# Editing a nanobody against a Tfx family DNA-binding protein

The target is a Tfx family DNA-binding protein from a Nitrososphaeria archaeon.

Target sequence: MKKIVKPFLTEKQVKVLRLRMSGLTQDQVAEILKISREAVANLEKRAYVNIMRARQTLKIIEEMNLGDEVVIPTGTPLTDVPRKVLDRADMLGIKLVLGAEAIYNLVKKRARKKGDHLVAPLRIKILKTGKIKLIL

Starting nanobody, numbered sequentially along the chain: QVQLQESGGGLVQPGGSLRLSCAASGSTLSDHAMGWYRQVPGKERELVATITDDGSTNFADSARGRFTISRGNAKNTVYLQMNNLKPEDTAVYYCWSFNLETNDPPTWGQGTQVTVSS

A model of the two together, with the target as the first chain:
Amino acid sequence: MKKIVKPFLTEKQVKVLRLRMSGLTQDQVAEILKISREAVANLEKRAYVNIMRARQTLKIIEEMNLGDEVVIPTGTPLTDVPRKVLDRADMLGIKLVLGAEAIYNLVKKRARKKGDHLVAPLRIKILKTGKIKLIL
Amino acid sequence: QVQLQESGGGLVQPGGSLRLSCAASGSTLSDHAMGWYRQVPGKERELVATITDDGSTNFADSARGRFTISRGNAKNTVYLQMNNLKPEDTAVYYCWSFNLETNDPPTWGQGTQVTVSS
């Protein structure tokens, strides 16, 4: 198992959010966590700031085509697609279920193509389970 | 991972009493906050009572003075004693568990129906 990168939110921030999402007031959360209500309010405020920063980072990543959806441009040879998918999975730390030949066969069967080349962009979602999904 | 199962619901007349039980399997609840929520169809789930890992309790205004919450000796069971029941207490009651030592989401039971009607 790969070493897990710590989330942007601190453990206390996550606990505060989980309890608040369960419908508890800040006072009730404070009692359960054995801290002041003011500390709960501060943790919650900082948690939302961190959430907004993470959302902006993800927005930039999607603009750069670096996320868990690989966009393969029109004109790409079908034979190039498996490496692009495998390289992205490696970058994401995900071990794919399918090997290169299986990915090629899936793309050849399902993608919009003329001859050996794509005629439309192909979007491929890489799931944390190692499965892939073609979004046509 | 903890699994929660509620029991003890049923039909009761106004002014009556019921005792709800929530049994945990998979681990002990000694490091957990526990609670009971209820939900009327079409409304959001609402808190009824909580009990901390060290035994401190809290109650919603609607339950205060009529309900008590407690843990069993082995800390694998949580009870909600409901007295002087009113028609507005009619709801599905859910057990809730939150592990104070981990970063896991809360665990919910599947619910038990309480109906207060003449």

Every structure and binding effect described here is computed rather than measured.

## Variant 1: F98S/L100I

Both edits fall in the binder's CDR3. Phe98 rests against Lys15, Arg18 and Leu19 on a target helix, and the backbone of Leu100 hydrogen-bonds to that same Lys15.

Predicted binding is far weaker, so the starting nanobody remains the best design so far. The variant has no reliably modelled position on the target. Losing the broad ring is a plausible cause, although the isoleucine could contribute.

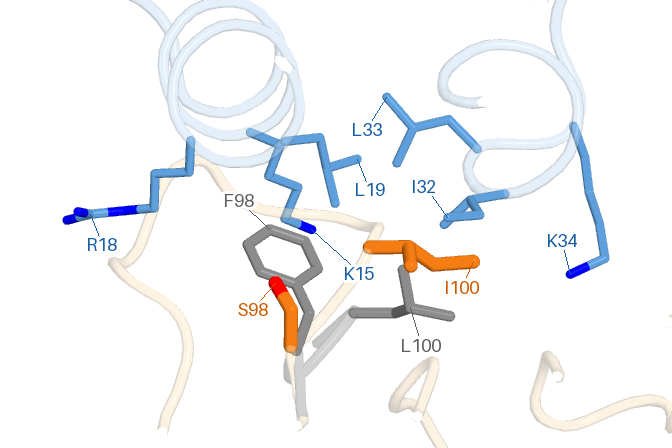
F98S/L100I overlaid on the earlier pose near target Lys15, Arg18 and Leu19, with old side chains gray, new ones orange and target residues blue. Only one of the repeated predictions is pictured each time, with dashes for its possible hydrogen bonds; the description keeps to bonds found in a majority of the models.

## Variant 2: F98E/D104T

Binder Phe98 now becomes an acid, while Asp104, a CDR3 residue that only grazes target Arg18, becomes threonine.

Predicted affinity decreases sharply, and the binding geometry is uncertain. Glutamate might seem suited to the target's Lys15 and Arg18, but these residues also have long hydrocarbon stems, which a ring probably covers better. The share of D104T is unknown.

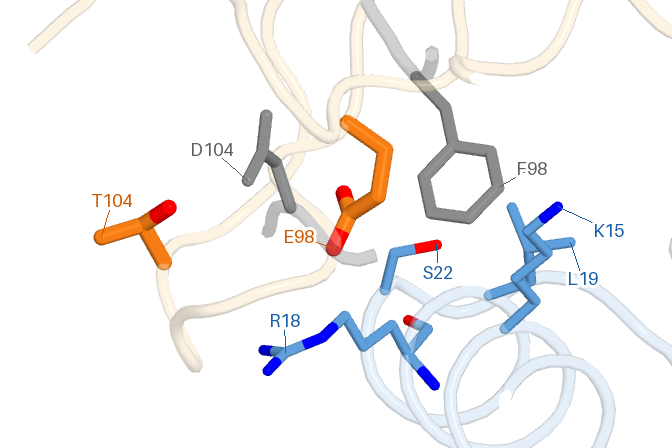
F98E/D104T beside target Lys15, Arg18, Leu19 and Ser22.

## Variant 3: F98T/P106V

Threonine replaces binder Phe98, and valine replaces CDR3 Pro106, which lightly brushes target Ser22.

The pair underperforms badly in silico, with no dependable pose. Threonine may be too small to span the helix surface, and removing a proline could also loosen the loop.

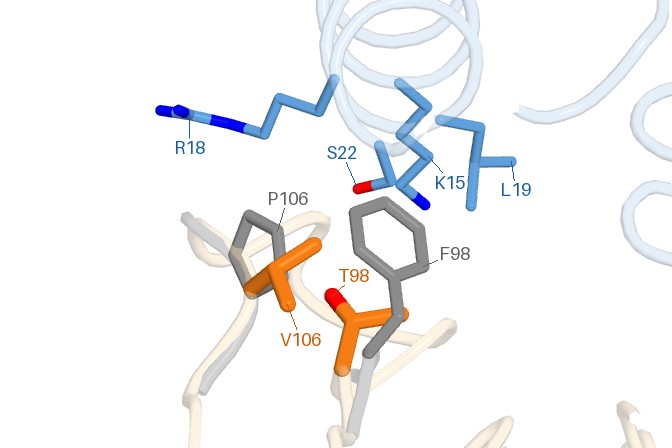
F98T/P106V overlaid on the earlier pose near target Lys15, Arg18, Leu19 and Ser22.

## Variant 4: T52A/F98R

In the binder's CDR2, Thr52 lies against target Ile32. It shrinks to alanine, while Phe98 becomes arginine.

Predicted binding is much weaker, and the complex cannot be modelled with confidence. Arginine would bring positive charge close to target Lys15 and Arg18, while alanine offers less surface to Ile32. Either could hurt.

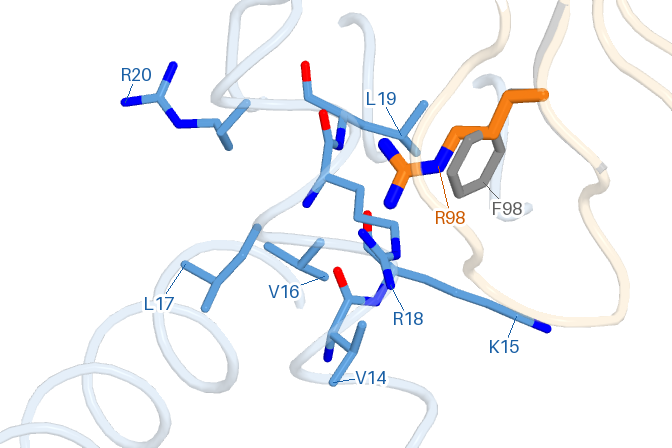
F98R overlaid on the earlier pose beside target residues Val14 through Arg20.

## Variant 5: W96S

Trp96, at the base of the binder's CDR3, contacts target Leu19, Ser22 and Leu24 and hydrogen-bonds to Ser22. Serine takes its place.

This single edit causes a large decrease in predicted affinity and leaves the pose unresolved. Tryptophan combines a wide nonpolar face with a hydrogen-bond donor, apparently a good match for two leucines and a serine.

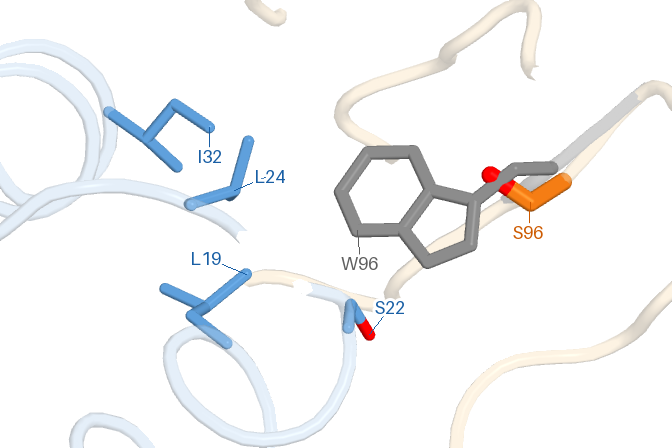
W96S overlaid on the earlier pose near target Leu19, Ser22, Leu24 and Ile32.

## Variant 6: F98L

Leucine keeps binder position 98 hydrophobic but removes the ring that lies across target Lys15, Arg18 and Leu19.

Predicted binding is far weaker, again without a trustworthy pose. With no second edit involved, this suggests that hydrophobicity is not enough: the site seems to need the size or flat shape of phenylalanine.

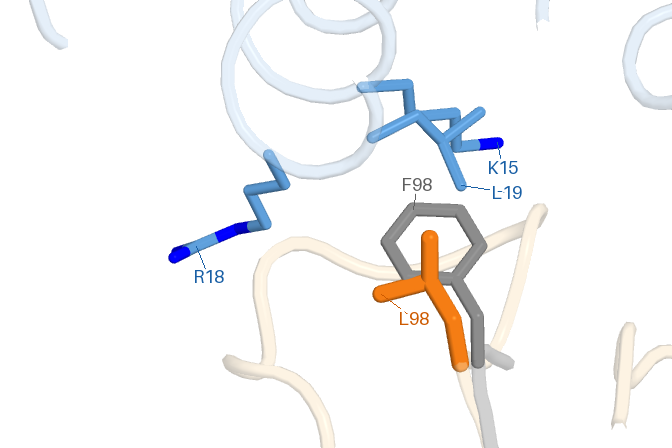
F98L overlaid on the earlier pose near target Lys15, Arg18 and Leu19.

## Variant 7: D104H

Binder Asp104, in marginal contact with target Arg18, changes to histidine.

The variant underperforms in silico, and its placement is uncertain. So faint a contact hardly explains this. The acid may help by attracting the basic helix from a distance or by shaping CDR3.

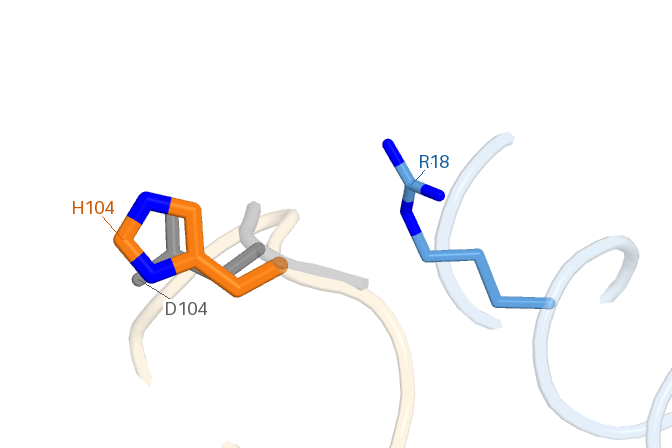
D104H beside target Arg18.

## Variant 8: D53I

Asp53 in the binder's CDR2 forms a salt bridge with Lys34 in a target loop. Isoleucine removes the charge.

Predicted affinity is essentially unchanged, and the edit is not kept. Ile53 makes no consistent contact with the target, so the bridge seems dispensable, perhaps because water competes well for these charges.

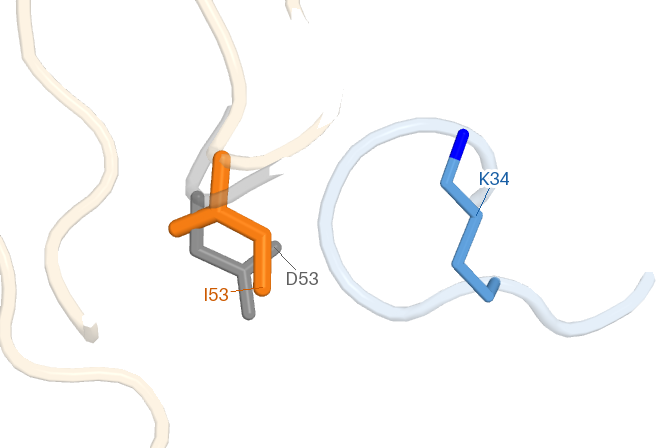
D53I beside target Lys34.

## Variant 9: W96T

Threonine replaces binder Trp96 over target Leu19, Ser22 and Leu24.

Predicted affinity decreases steeply, and no convincing pose emerges. As with serine, a small side chain probably leaves the target's leucines uncovered, and its hydroxyl does not compensate.

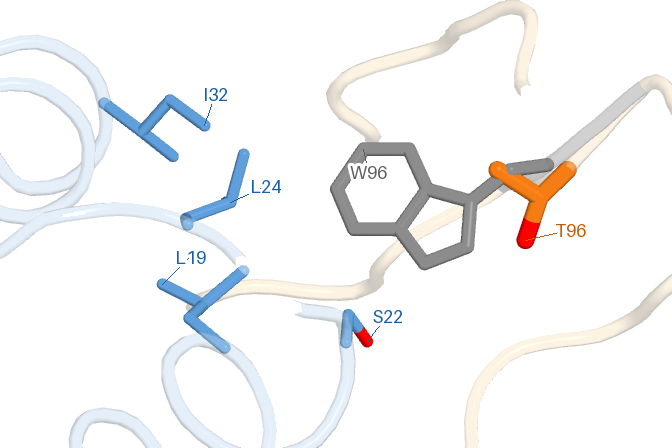
W96T overlaid on the earlier pose near target Leu19, Ser22, Leu24 and Ile32.

## Variant 10: S56R

Ser56, in the binder's CDR2, scarcely reaches target Glu31. It becomes the longer, positively charged arginine.

Predicted binding is stronger, making this the best design so far. Arg56 forms a salt bridge with target Glu31 and a hydrogen bond to its backbone, while binder Asn58 gains packing against target Gln28. These contacts appear to outweigh any repulsion from the target's nearby Lys34.

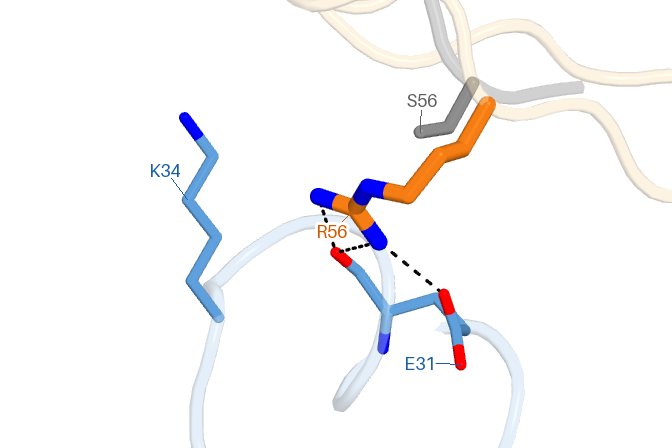
S56R beside target Glu31 and Lys34.

## Variant 11: R56V/P105S

Valine replaces binder Arg56, the partner of target Glu31. Serine replaces CDR3 Pro105, which leans on target Arg18.

The variant underperforms the S56R design by a wide margin in silico and has no reliable pose, so Arg56 and Pro105 stay. Valine cannot make arginine's polar contacts, and serine may relax CDR3. The two effects cannot be separated.

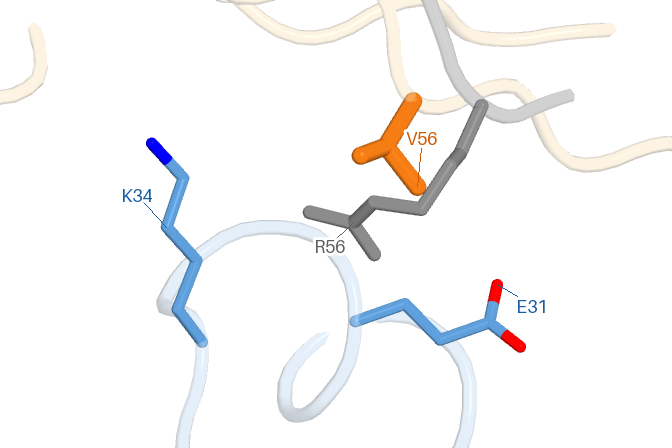
R56V beside target Glu31 and Lys34.

## Variant 12: E101K/N103T

In the binder's CDR3, Glu101 just skims target Lys15. Asn103 contacts target Val14 and hydrogen-bonds through its backbone to target Arg18.

Predicted affinity increases, and both edits join S56R in the best design so far. Thr103 keeps the earlier contacts and adds packing against target Glu11, while Lys101 remains peripheral. Threonine's methyl group may suit this part of the helix, but the charge reversal could matter too, and neither edit is tested alone.

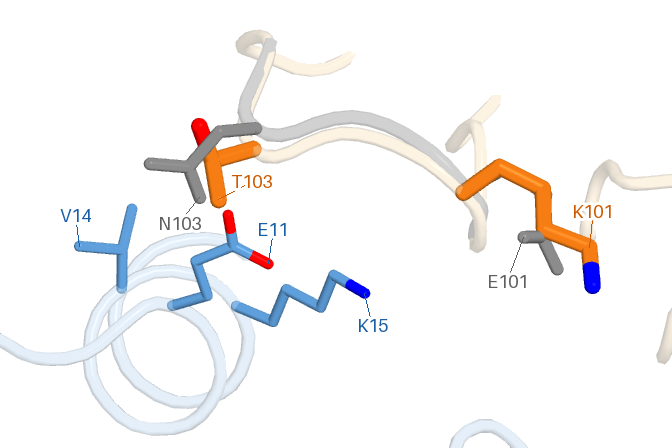
E101K/N103T beside target Glu11, Val14 and Lys15.

## Variant 13: T50Y

Binder Thr50, in CDR2, makes only glancing contact with target Leu24. Tyrosine puts a much larger side chain there.

The variant outperforms the best design so far in silico and takes its place. Tyr50 fits against target Leu24, Gln28, Glu31 and Ile32 and hydrogen-bonds to Glu31. Binder Leu100 also gains contact with Ile32.

In exchange, the binder loses the Arg56 salt bridge, Ala33's contact with target Ile32 and Asn58's packing on target Gln28. Filling this partly nonpolar space with a hydroxyl-tipped ring is probably worth more than those contacts.

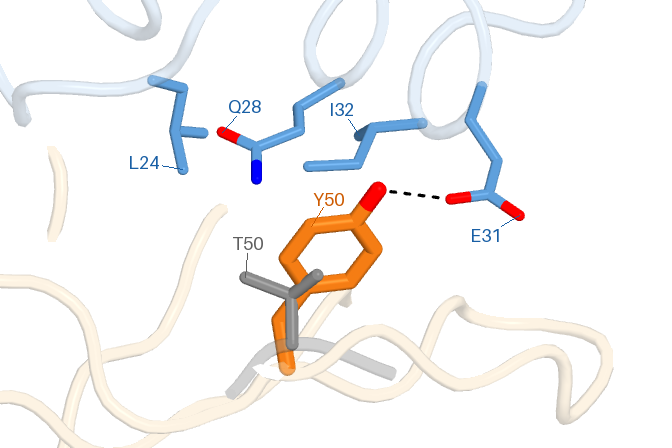
T50Y among target Leu24, Gln28, Glu31 and Ile32.

## Variant 14: Y50R

Arginine replaces binder Tyr50, which spans target Leu24, Gln28, Glu31 and Ile32.

Predicted binding is much weaker, and tyrosine is retained. Arg50 forms a salt bridge with target Glu31 and still touches Ile32, but no longer packs against Leu24 or Gln28. Binder Leu47, Asn58 and Leu100 also lose their respective contacts with target Leu24, Gln28 and Ile32. Charge pairing seems a poor substitute for the ring's fit.

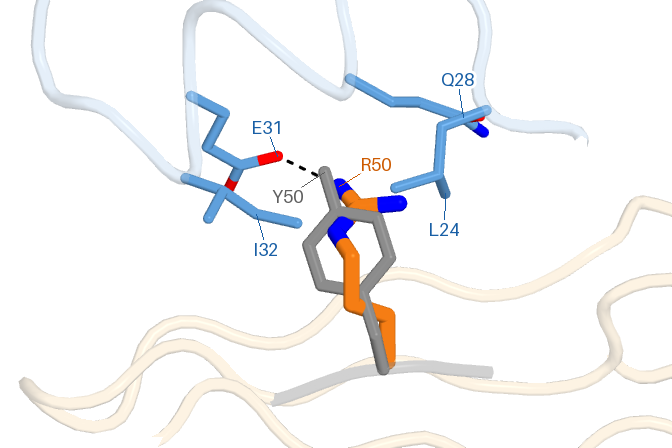
Y50R among target Leu24, Gln28, Glu31 and Ile32.

## Variant 15: R56K

Binder Arg56 now hydrogen-bonds to the backbone of target Glu31 and sits near target Lys34. Lysine preserves its charge.

Predicted affinity holds about level, and Arg56 stays. Lys56 packs against Glu31 without the hydrogen bond, and binder Asp54 trades a salt bridge with target Lys34 for simple packing. With Tyr50 present, either long basic side chain appears adequate.

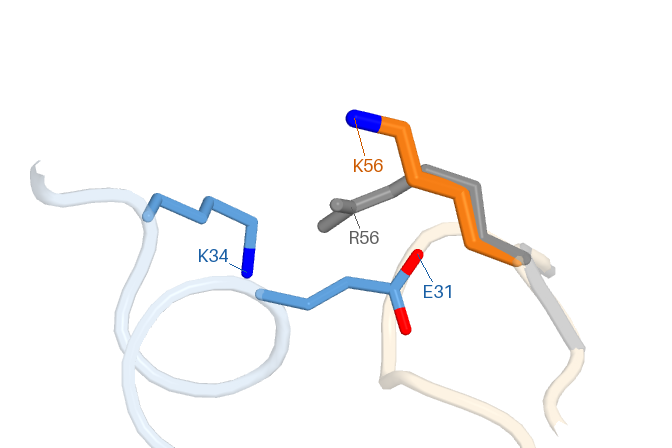
R56K beside target Glu31 and Lys34.

## Variant 16: Y50T/T102G

Binder Tyr50, with its contacts to target Leu24, Gln28, Glu31 and Ile32, reverts to threonine. CDR3 Thr102, which hardly touches target Lys15, becomes glycine.

Predicted affinity decreases, and neither edit is kept. Thr50 again only grazes target Leu24, and Gly102 stays marginal. The contacts displaced by tyrosine return, but binder Leu100 loses target Ile32, and binder Asp104 loses a backbone hydrogen bond to target Arg18. The missing ring is the likely cause, though glycine's flexibility may add to it.

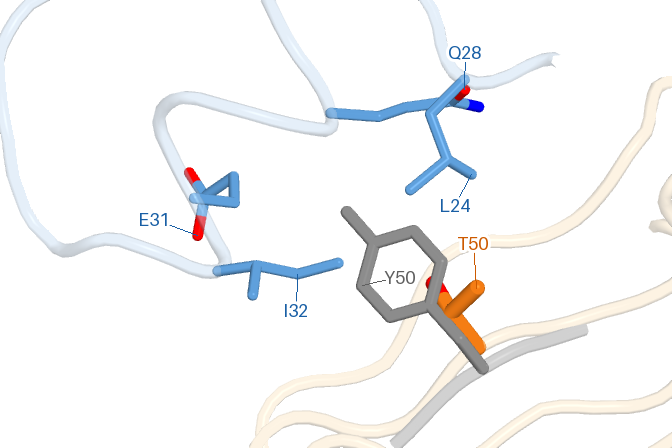
Y50T among target Leu24, Gln28, Glu31 and Ile32.

## The final design

The best design overall is variant 13, carrying T50Y/S56R/E101K/N103T. Its predicted binding is far stronger than the starting nanobody's, and its interface is modelled with confidence.

Final sequence: QVQLQESGGGLVQPGGSLRLSCAASGSTLSDHAMGWYRQVPGKERELVAYITDDGRTNFADSARGRFTISRGNAKNTVYLQMNNLKPEDTAVYYCWSFNLKTTDPPTWGQGTQVTVSS

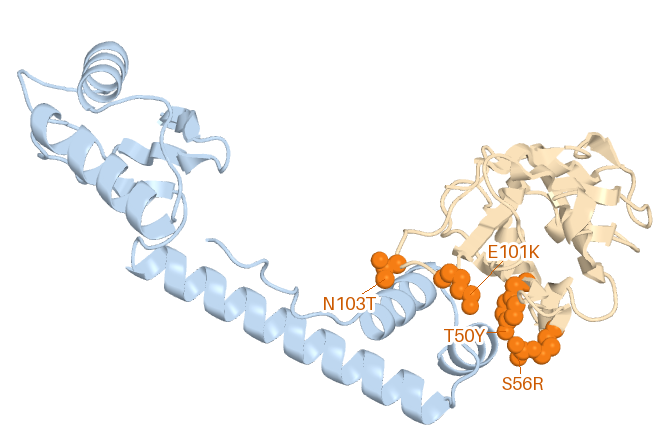
The whole final complex, with the target pale blue, the binder pale orange and the side chains that differ from the start as orange spheres.

## What this target wants from a binder

The predictions favor three aromatic anchors on the binder: Phe98 across target Lys15, Arg18 and Leu19; Trp96 over target Leu19, Ser22 and Leu24; and Tyr50 among target Leu24, Gln28, Glu31 and Ile32. The last two add hydrogen bonds to their packing. Framework residues Tyr37 and Leu47 adjoin them, touching target Ser22 and Leu24 respectively.

Around these anchors, the predictions favor a long basic side chain at binder position 56, near target Glu31. In CDR3 they favor Lys101 and Thr103 as a pair, and aspartate over histidine at 104. Pro105 and Pro106 both pack against target Arg18, though neither is changed alone.

The main thing to avoid is giving up an anchor ring, even for leucine at 98 or a charge partner at 50. Salt bridges are a poor guide here: the one from binder Asp53 can go with little predicted effect, and the one from Arg50 accompanies a large predicted loss.